# Fitting a Minibinder to a bAvd-like Domain

A tyrosine projects from the last helix of the target, a bAvd-like domain-containing protein from the Parcubacteria group. Near its ring lie a tryptophan, a methionine and several lysines. A 75-residue helical minibinder was edited against this surface. Every structure and every gain or loss described here was a computational estimate, not a measurement.

Target sequence: MSNFTSKPPPPQQISIPIVEHITRLYSEIYQFGKKIPKRDRFGLLARIENYCLACLELSLEATFTKSQNKSFILDKLQIKIEIIKRLARLGWNLKIIEQAKYLELETRLQTISKMTTGWLKYLDQKSRN

Starting binder: MSRIERIAKRVSDRVFREEFGISDEEVRRNPELFSAVYYMAVGAAIGADSEDEYDEAAEEIVVDRLEEIRREAAQ

Structure prediction before any mutation:
Amino acid sequence: MSNFTSKPPPPQQISIPIVEHITRLYSEIYQFGKKIPKRDRFGLLARIENYCLACLELSLEATFTKSQNKSFILDKLQIKIEIIKRLARLGWNLKIIEQAKYLELETRLQTISKMTTGWLKYLDQKSRN
Amino acid sequence: MSRIERIAKRVSDRVFREEFGISDEEVRRNPELFSAVYYMAVGAAIGADSEDEYDEAAEEIVVDRLEEIRREAAQ
């Protein structure tokens, strides 16, 4: 019924910083991909994009899963973040990604990793009490 | 800024000033130090918010991180 009143419903948004940062990471990589040759866009960059989407899925899954299972999900998230870092570094070494863009991506990946670690440390601390 | 981020900022600022005696100007001169502490505090706050448990866990995590950074700098 709601949409027929000509007023959009208010946005229902759960603002979770780690999810927002991963979303921005994907968006930055997607927009960067438009600037590079198809060979690299559908090769290395596509692989990086897929890992970023997996990270987004894991971060959302951790949000909605019971606390006993969150640590396992966040461990997987951290592994995928490390994989993205290594693929981005490969892109820099192959001259696919310029140094300035590589440093931007690395900074955001480190930010996401820090938040993941903080969440994991909280869960570890809670389980010891 | 989200509620989680505001809480993380407040906790980080308090720990810098009150537990470690690090001035606001020293933090501003060292954005990597701030970033290392703040985003870890955000992660802890995400965890605590989902469990309705906050404050002391996030502060303890920030204190531990700062002690770790100091040990590494002393080597």
């Amino acid at each position: 019924m709601s949409n027929f009143t000509s007023k959009p419903p208010p946005p229902q948004q759960i603002s979770i910083p780690i999810v927002e940062h991963i979303t921005r990471l994907y968006s930055e990589i997607y927009q960067f991909g438009k600037k590079i040759p198809k060979r690299d866009r559908f090769g290395l960059l596509a692989r990086i994009e897929n890992y970023c989407l997996a990270c987004l899925e894991l971060s959302l899954e951790a949000t909605f899963t019971k606390s006993q299972n969150k640590s396992f999900i966040l461990d997987k998230l951290q592994i995928k973040i490390e994989i993205i870092k290594r693929l981005a570094r490969l892109g820099w070494n192959l001259k696919i990604i310029e140094q300035a863009k590589y440093l931007e991506l690395e900074t955001r990946l480190q930010t996401i990793s820090k938040m993941t670690t903080g969440w994991l440390k909280y869960l570890d601390q809670k389980s010891r009490n | 800024m989200s509620r989680i981020e505001r809480i993380a900022k407040r906790v980080s600022d308090r720990v810098f000033r009150e537990e470690f005696g690090i001035s606001d100007e020293e933090v501003r001169r060292n954005p990597e130090l701030f970033s290392a502490v703040y985003y870890m505090a955000v992660g802890a706050a995400i965890g605590a918010d989902s469990e309705d448990e906050y404050d002391e866990a996030a502060e303890e995590i920030v204190v531990d991180r700062l002690e770790e950074i100091r040990r590494e700098a002393a080597q």

Initially, binder helix 1 met target Pro17, helix 3 ran along the target from Thr111 to Lys121, and helix 4 lay against target Tyr122 and Lys126. Each variant was made from, and compared with, the best design so far, called the parent sequence. Edited residues belong to the binder, and their contact partners to the target.

## 1. Positions 43 and 51

The edits were glycine 43 to valine and glutamate 51 to isoleucine. Gly43, in helix 3, had grazed Met115, Gly118 and Trp119; Glu51, in helix 4, had touched Tyr122 and formed a salt bridge with Lys126. Predicted affinity was much lower, and no reliable pose emerged. Crowding by valine or the lost charge could have been responsible.

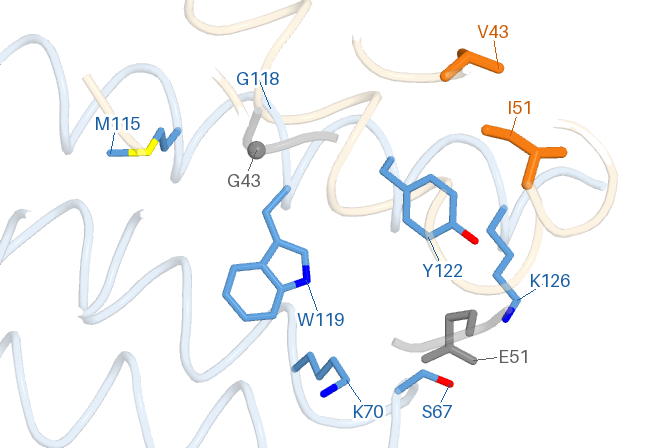
Glycine 43 to valine and glutamate 51 to isoleucine, overlaid on the parent pose near target Trp119 and Lys126, with old side chains gray, new ones orange and target residues blue. Dashes in these pictures mark polar contacts in a single prediction; the text follows the consensus of the predictions, so the two can differ.

## 2. Positions 2 and 57

Serine 2 to alanine altered a loop residue that skimmed Ser15 and Pro17, and alanine 57 to leucine a helix 4 residue resting on Tyr122. Predicted binding was improved, making this the parent sequence. Leu57 also reached Gln125 and Lys126, while Ala2 held no stable contact. Binder Ala44 and Glu53 gained packing against target Tyr122, and binder Asp49 paired with target Lys126. This broader coverage probably helped.

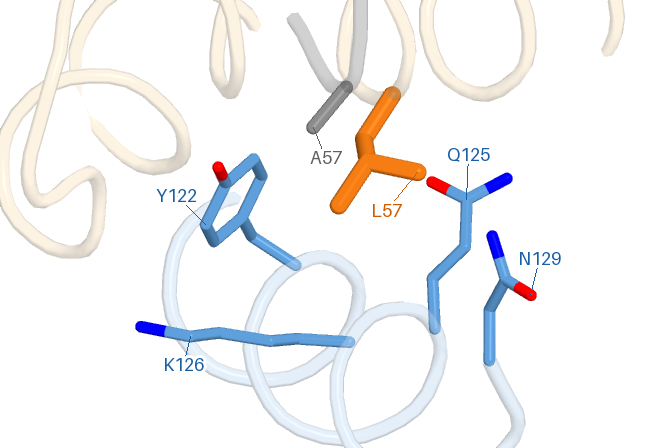
Alanine 57 to leucine, with target Tyr122, Gln125 and Lys126.

## 3. Positions 4 and 47

Isoleucine 4 to valine accompanied glycine 47 to arginine. Ile4, in helix 1, had leaned on Pro17; Gly47, in helix 3, had brushed Trp119, Tyr122 and Lys126. Predicted binding was sharply reduced, with no dependable pose. A long cation may have fitted poorly beside aromatic rings and a lysine.

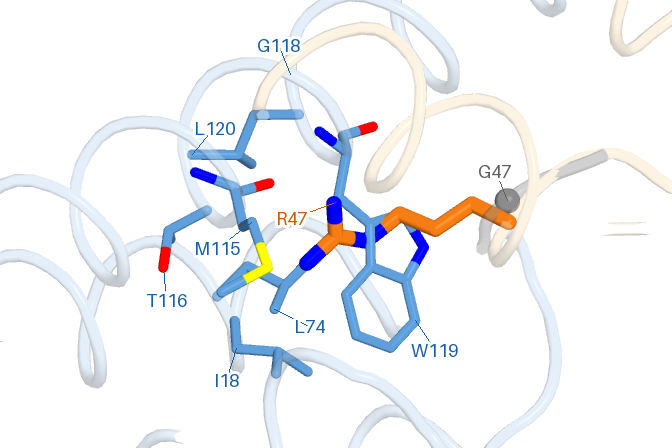
Glycine 47 to arginine, overlaid on the parent pose near target Ile18 and Trp119.

## 4. Positions 36 and 49

This variant changed alanine 36 to leucine and aspartate 49 to glutamine. Ala36, in helix 3, had just reached Lys114, and loop residue Asp49 had paired with Lys126. Predicted affinity was lower. Leu36 packed against Lys114, but Gln49 found no lasting partner, suggesting that the added packing did not repay the lost salt bridge.

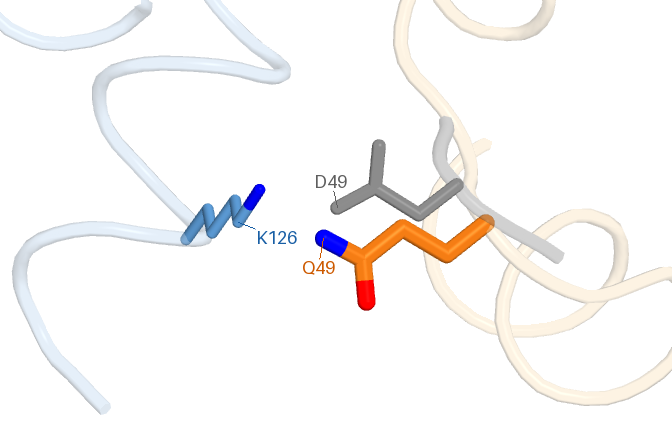
Aspartate 49 to glutamine, with target Lys126.

## 5. Positions 39 and 43

Helix 3 received tyrosine 39 to isoleucine and glycine 43 to tyrosine. Tyr39 had covered Thr111, Lys114 and Met115, while Gly43 lay close to Gly118 and Trp119. The pair was predicted to diminish binding greatly. No convincing complex formed, plausibly because position 43 lacked room for a ring.

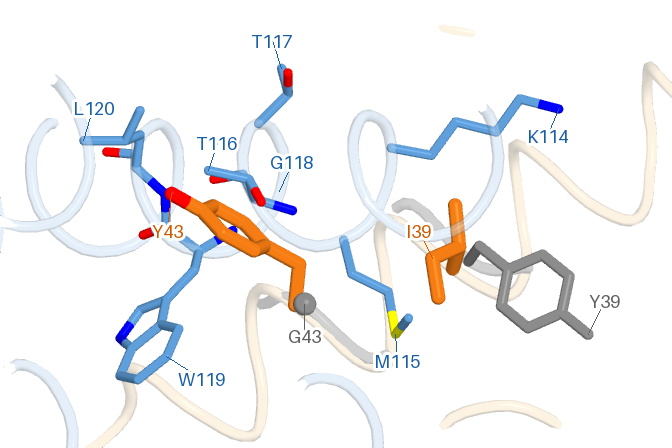
Tyrosine 39 to isoleucine and glycine 43 to tyrosine, overlaid on the parent pose near target Met115 and Gly118.

## 6. Positions 44 and 54

Next came alanine 44 to asparagine in helix 3 and tyrosine 54 to tryptophan in helix 4. Ala44 had rested against Tyr122, which Tyr54 only grazed. Predicted affinity was far lower, and the binder could not be placed reliably. Either a polar amide at a snug contact or the larger indole may have interfered.

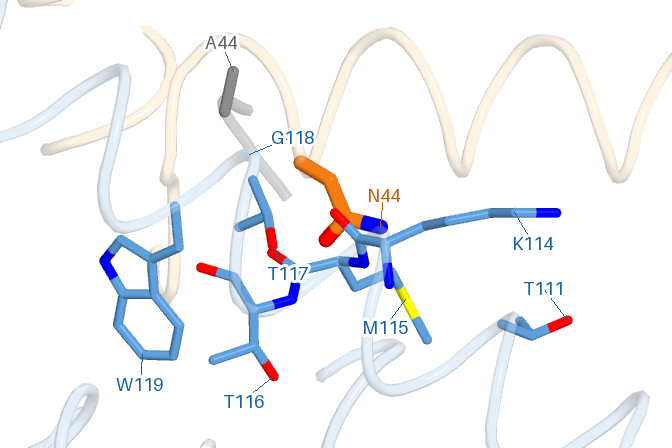
Alanine 44 to asparagine, overlaid on the parent pose near target Met115 and Gly118.

## 7. Positions 39 and 40

Tyrosine 39 to histidine was combined with its neighbor, methionine 40 to glutamine. Tyr39 had spanned Thr111, Lys114 and Met115, and Met40 had touched Thr117 and Lys121. Predicted binding was reduced. His39 kept Thr111 and Met115, Gln40 switched to Lys114, and binder Ser35 lost its hydrogen bond to that lysine. The more polar replacements probably covered this surface less well.

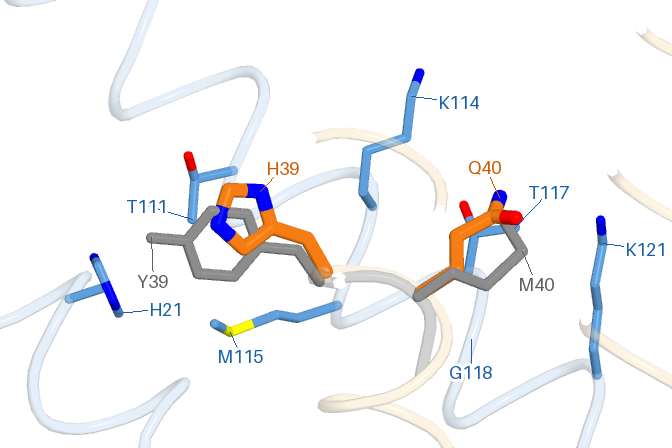
Tyrosine 39 to histidine and methionine 40 to glutamine, with target Thr111, Lys114, Met115 and Lys121.

## 8. Positions 2 and 36

Alanine 2 to serine restored a starting residue, alongside alanine 36 to serine. Ala2 had lacked a steady partner, and Ala36 had skimmed Lys114. Predicted affinity was much higher, and this became the parent sequence. Ser36 settled against Lys114, Ser2 brushed Ser15 and Pro17, and binder Glu53 gained a backbone hydrogen bond with target Tyr122. Other contacts were lost, however, and the interface did not clearly explain so large a gain.

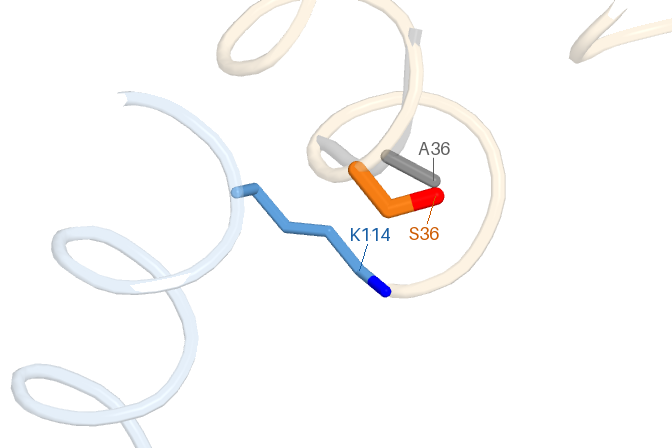
Alanine 36 to serine, with target Lys114.

## 9. Positions 36 and 49

Serine 36 to alanine and aspartate 49 to glycine altered the partners of Lys114 and Lys126, respectively. Predicted binding was greatly reduced. Ala36 still met Lys114, but Gly49 made no stable contact, and binder Ala44 left target Tyr122. As in variant 4, the missing salt bridge was a likely contributor, though the serine may also have mattered.

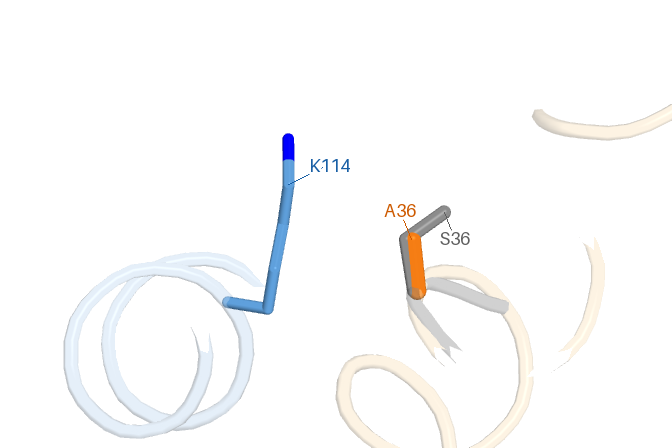
Serine 36 to alanine, with target Lys114.

## 10. Positions 48 and 58

The edits were alanine 48 to phenylalanine in the loop and alanine 58 to phenylalanine in helix 4. Ala48 had packed against Tyr122, which Ala58 scarcely reached. Predicted affinity was far lower, with no trustworthy pose. Two added rings may have crowded that tyrosine or disturbed the binder's fold.

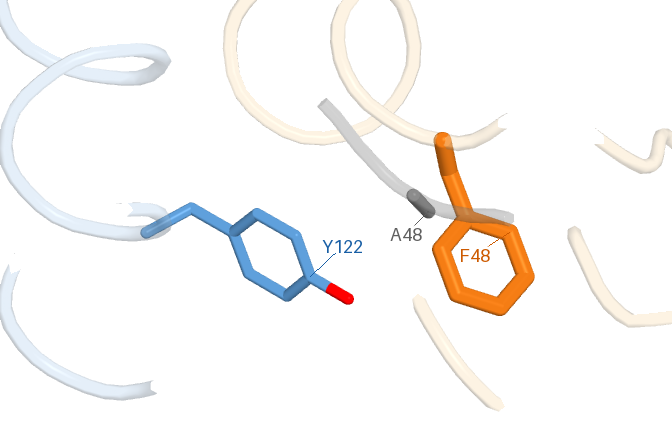
Alanine 48 to phenylalanine, with target Tyr122.

## 11. Positions 36 and 43

Serine 36 to aspartate was paired with glycine 43 to aspartate. Ser36 had touched Lys114, and Gly43 by now shared a backbone hydrogen bond with Trp119. These edits were predicted to diminish binding severely, and the pose was unresolved. A carboxylate between closely approaching backbones would probably be both cramped and poorly solvated.

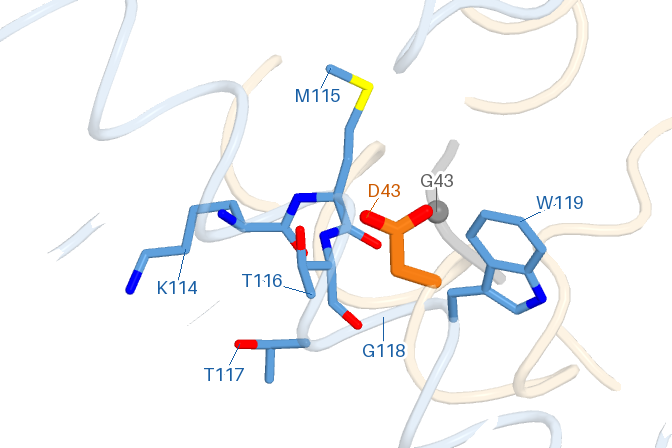
Glycine 43 to aspartate, overlaid on the parent pose near target Gly118 and Trp119.

## 12. Positions 4 and 44

Isoleucine 4 to methionine changed a contact with Pro17, and alanine 44 to leucine one with Tyr122. Predicted affinity was much lower. Met4 retained Pro17, and Leu44 reached Gly118, Lys121 and Tyr122, but binder Glu53, Leu57 and Ile61 each lost an interaction. Leu44 may have wedged helix 4 away from the target.

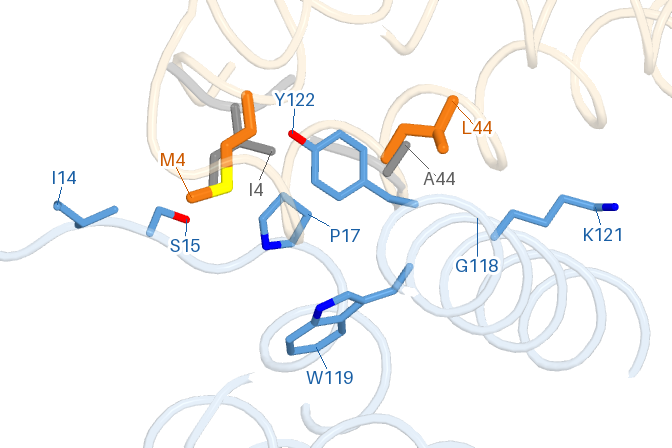
Isoleucine 4 to methionine and alanine 44 to leucine, with target Pro17, Lys121 and Tyr122.

## 13. Positions 36 and 53

Serine 36 to aspartate, beside Lys114, returned with glutamate 53 to aspartate. Glu53, in helix 4, had hydrogen-bonded to Tyr122 and paired with Lys126. Predicted binding was strongly reduced. Asp36 formed a salt bridge with Lys114 and Asp53 kept one with Lys126, but binder Asp49 lost its own. The shorter acid may have unsettled this cluster, and a new ion pair did not compensate.

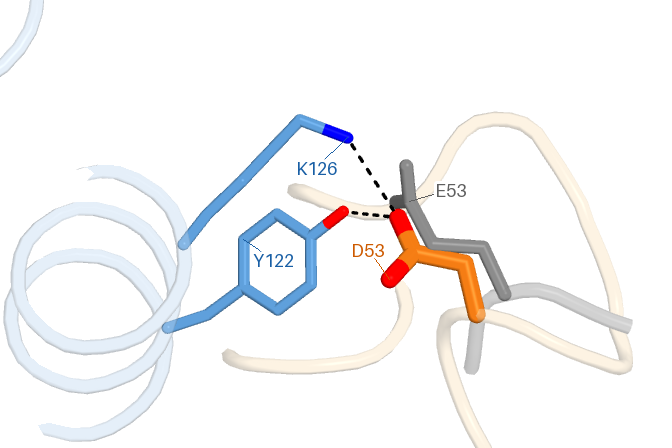
Glutamate 53 to aspartate, with target Tyr122 and Lys126.

## 14. Positions 44 and 57

Alanine 44 to arginine and leucine 57 to glutamate replaced two residues lying against Tyr122; Leu57 also had a backbone hydrogen bond with Gln125. Predicted affinity was far lower, without a credible pose. Charged groups were probably poor substitutes for hydrocarbon around the ring.

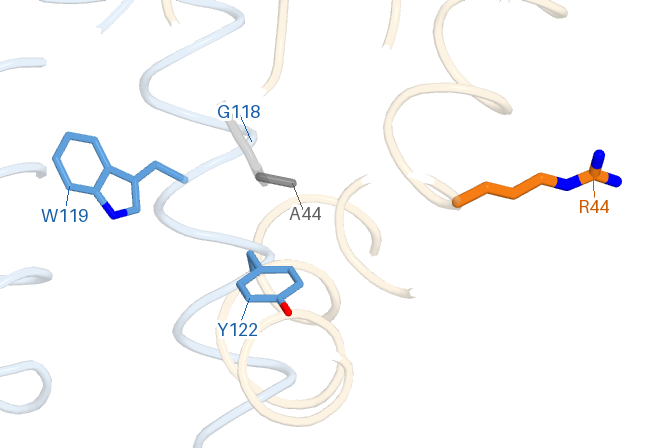
Alanine 44 to arginine, overlaid on the parent pose near target Gly118, Trp119 and Tyr122.

## 15. Positions 39 and 42

This variant carried tyrosine 39 to phenylalanine and valine 42 to leucine, both in helix 3. Tyr39 had contacted His21, Thr111 and Met115, and Val42 had touched Pro17 and Met115. Predicted binding was reduced. Leu42 kept both partners, but Phe39 lost His21, and binder Glu5 left target Pro17. The missing hydroxyl or the bulkier leucine may have loosened this edge.

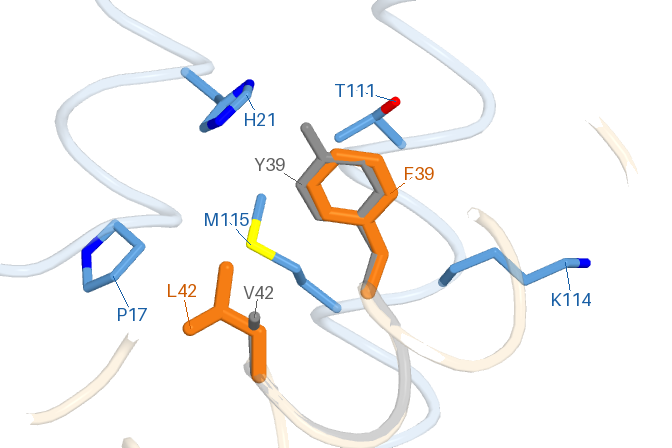
Tyrosine 39 to phenylalanine and valine 42 to leucine, with target Pro17, His21 and Met115.

## 16. Positions 39 and 47

Tyrosine 39 to tryptophan joined glycine 47 to methionine. Tyr39 had lain against His21, Thr111 and Met115, while Gly47 grazed Trp119, Tyr122 and Lys126. Predicted affinity was much lower. Trp39 exchanged His21 for Lys114 and Met47 met Tyr122, but the binder shifted, separating its Ile46 from target Pro17 and Ile18. The added bulk probably forced this movement.

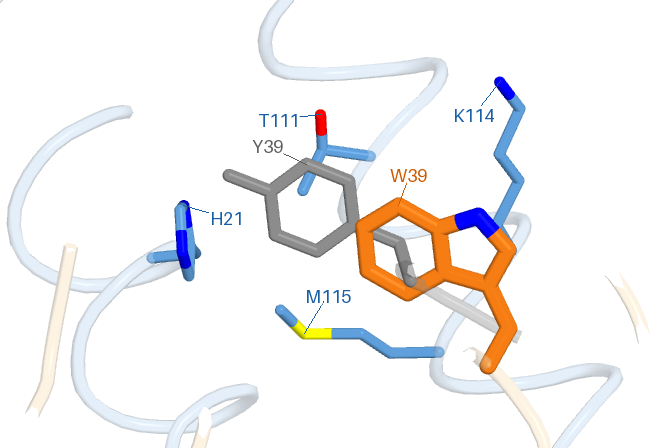
Tyrosine 39 to tryptophan, with target His21, Thr111, Lys114 and Met115.

## 17. Positions 4 and 43

Isoleucine 4 to arginine altered the Pro17 contact, and glycine 43 to leucine the residue hydrogen-bonded to the Trp119 backbone. The pair was predicted to diminish binding greatly, leaving no reliable pose. Four different replacements of Gly43 had now ended alike, suggesting a lack of space, although each came with a second edit.

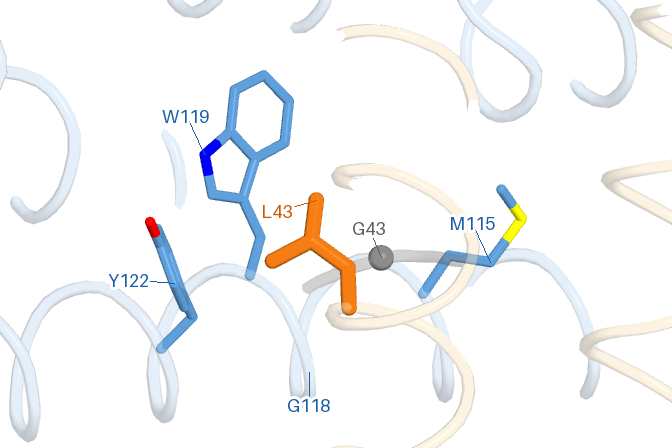
Glycine 43 to leucine, with target Met115, Gly118 and Trp119.

## 18. Positions 47 and 57

Glycine 47 to alanine was combined with leucine 57 to alanine. Gly47 had only skimmed Trp119, Tyr122 and Lys126, and Leu57 had engaged Tyr122 and Gln125. Predicted binding was improved, and the variant became the parent sequence. Ala47 nestled against Trp119, Tyr122 and Leu123 and made a backbone hydrogen bond with Lys126, while Ala57 retained Tyr122. A methyl group at 47 apparently filled a hollow too small for methionine or arginine, though its effect was not isolated.

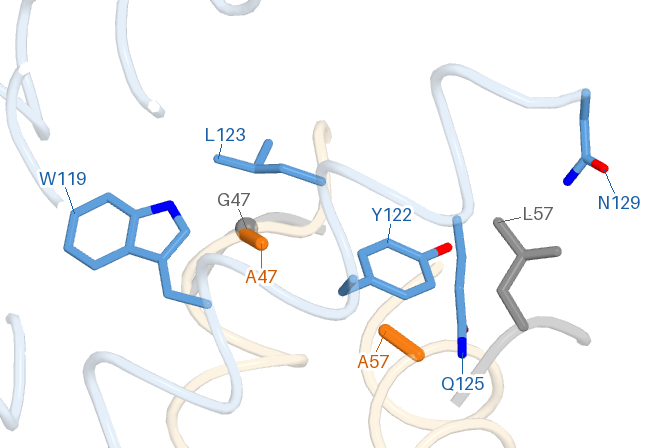
Glycine 47 to alanine and leucine 57 to alanine, with target Trp119, Tyr122, Leu123 and Gln125.

## The resulting design

Variant 18 was the best overall, with much higher predicted affinity than the start. Because the edits at positions 2 and 57 were reversed, only alanine 36 to serine and glycine 47 to alanine remained.

Final binder: MSRIERIAKRVSDRVFREEFGISDEEVRRNPELFSSVYYMAVGAAIAADSEDEYDEAAEEIVVDRLEEIRREAAQ

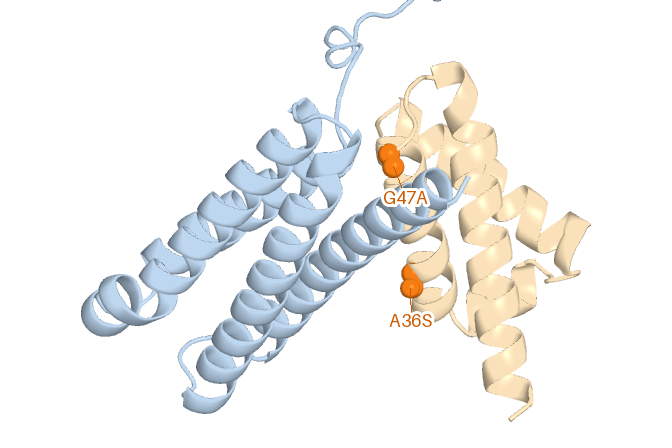
The final complex, with the target pale blue, the binder pale orange and the changed side chains, Ser36 and Ala47, as orange spheres.

## What the target wants

Since edits came in pairs, preferences at single positions were inferred. The predictions favored a helix 3 with small residues facing the target: glycine at 43 against Gly118 and Trp119, and alanines at 44 and 47 beside Tyr122. Binder Ala57 and Ile61 completed the nonpolar setting of that ring, while binder Ile4, Val42 and Ile46 covered the patch around target Pro17.

At the margins, the predictions favored serine at 36 beside target Lys114, tyrosine at 39 over target Thr111 and Met115, and aspartate at 49 paired with target Lys126. They disfavored every tested replacement of binder Gly43 or Tyr39, bulky or charged residues at 44 and 47, and loss of the acid at 49.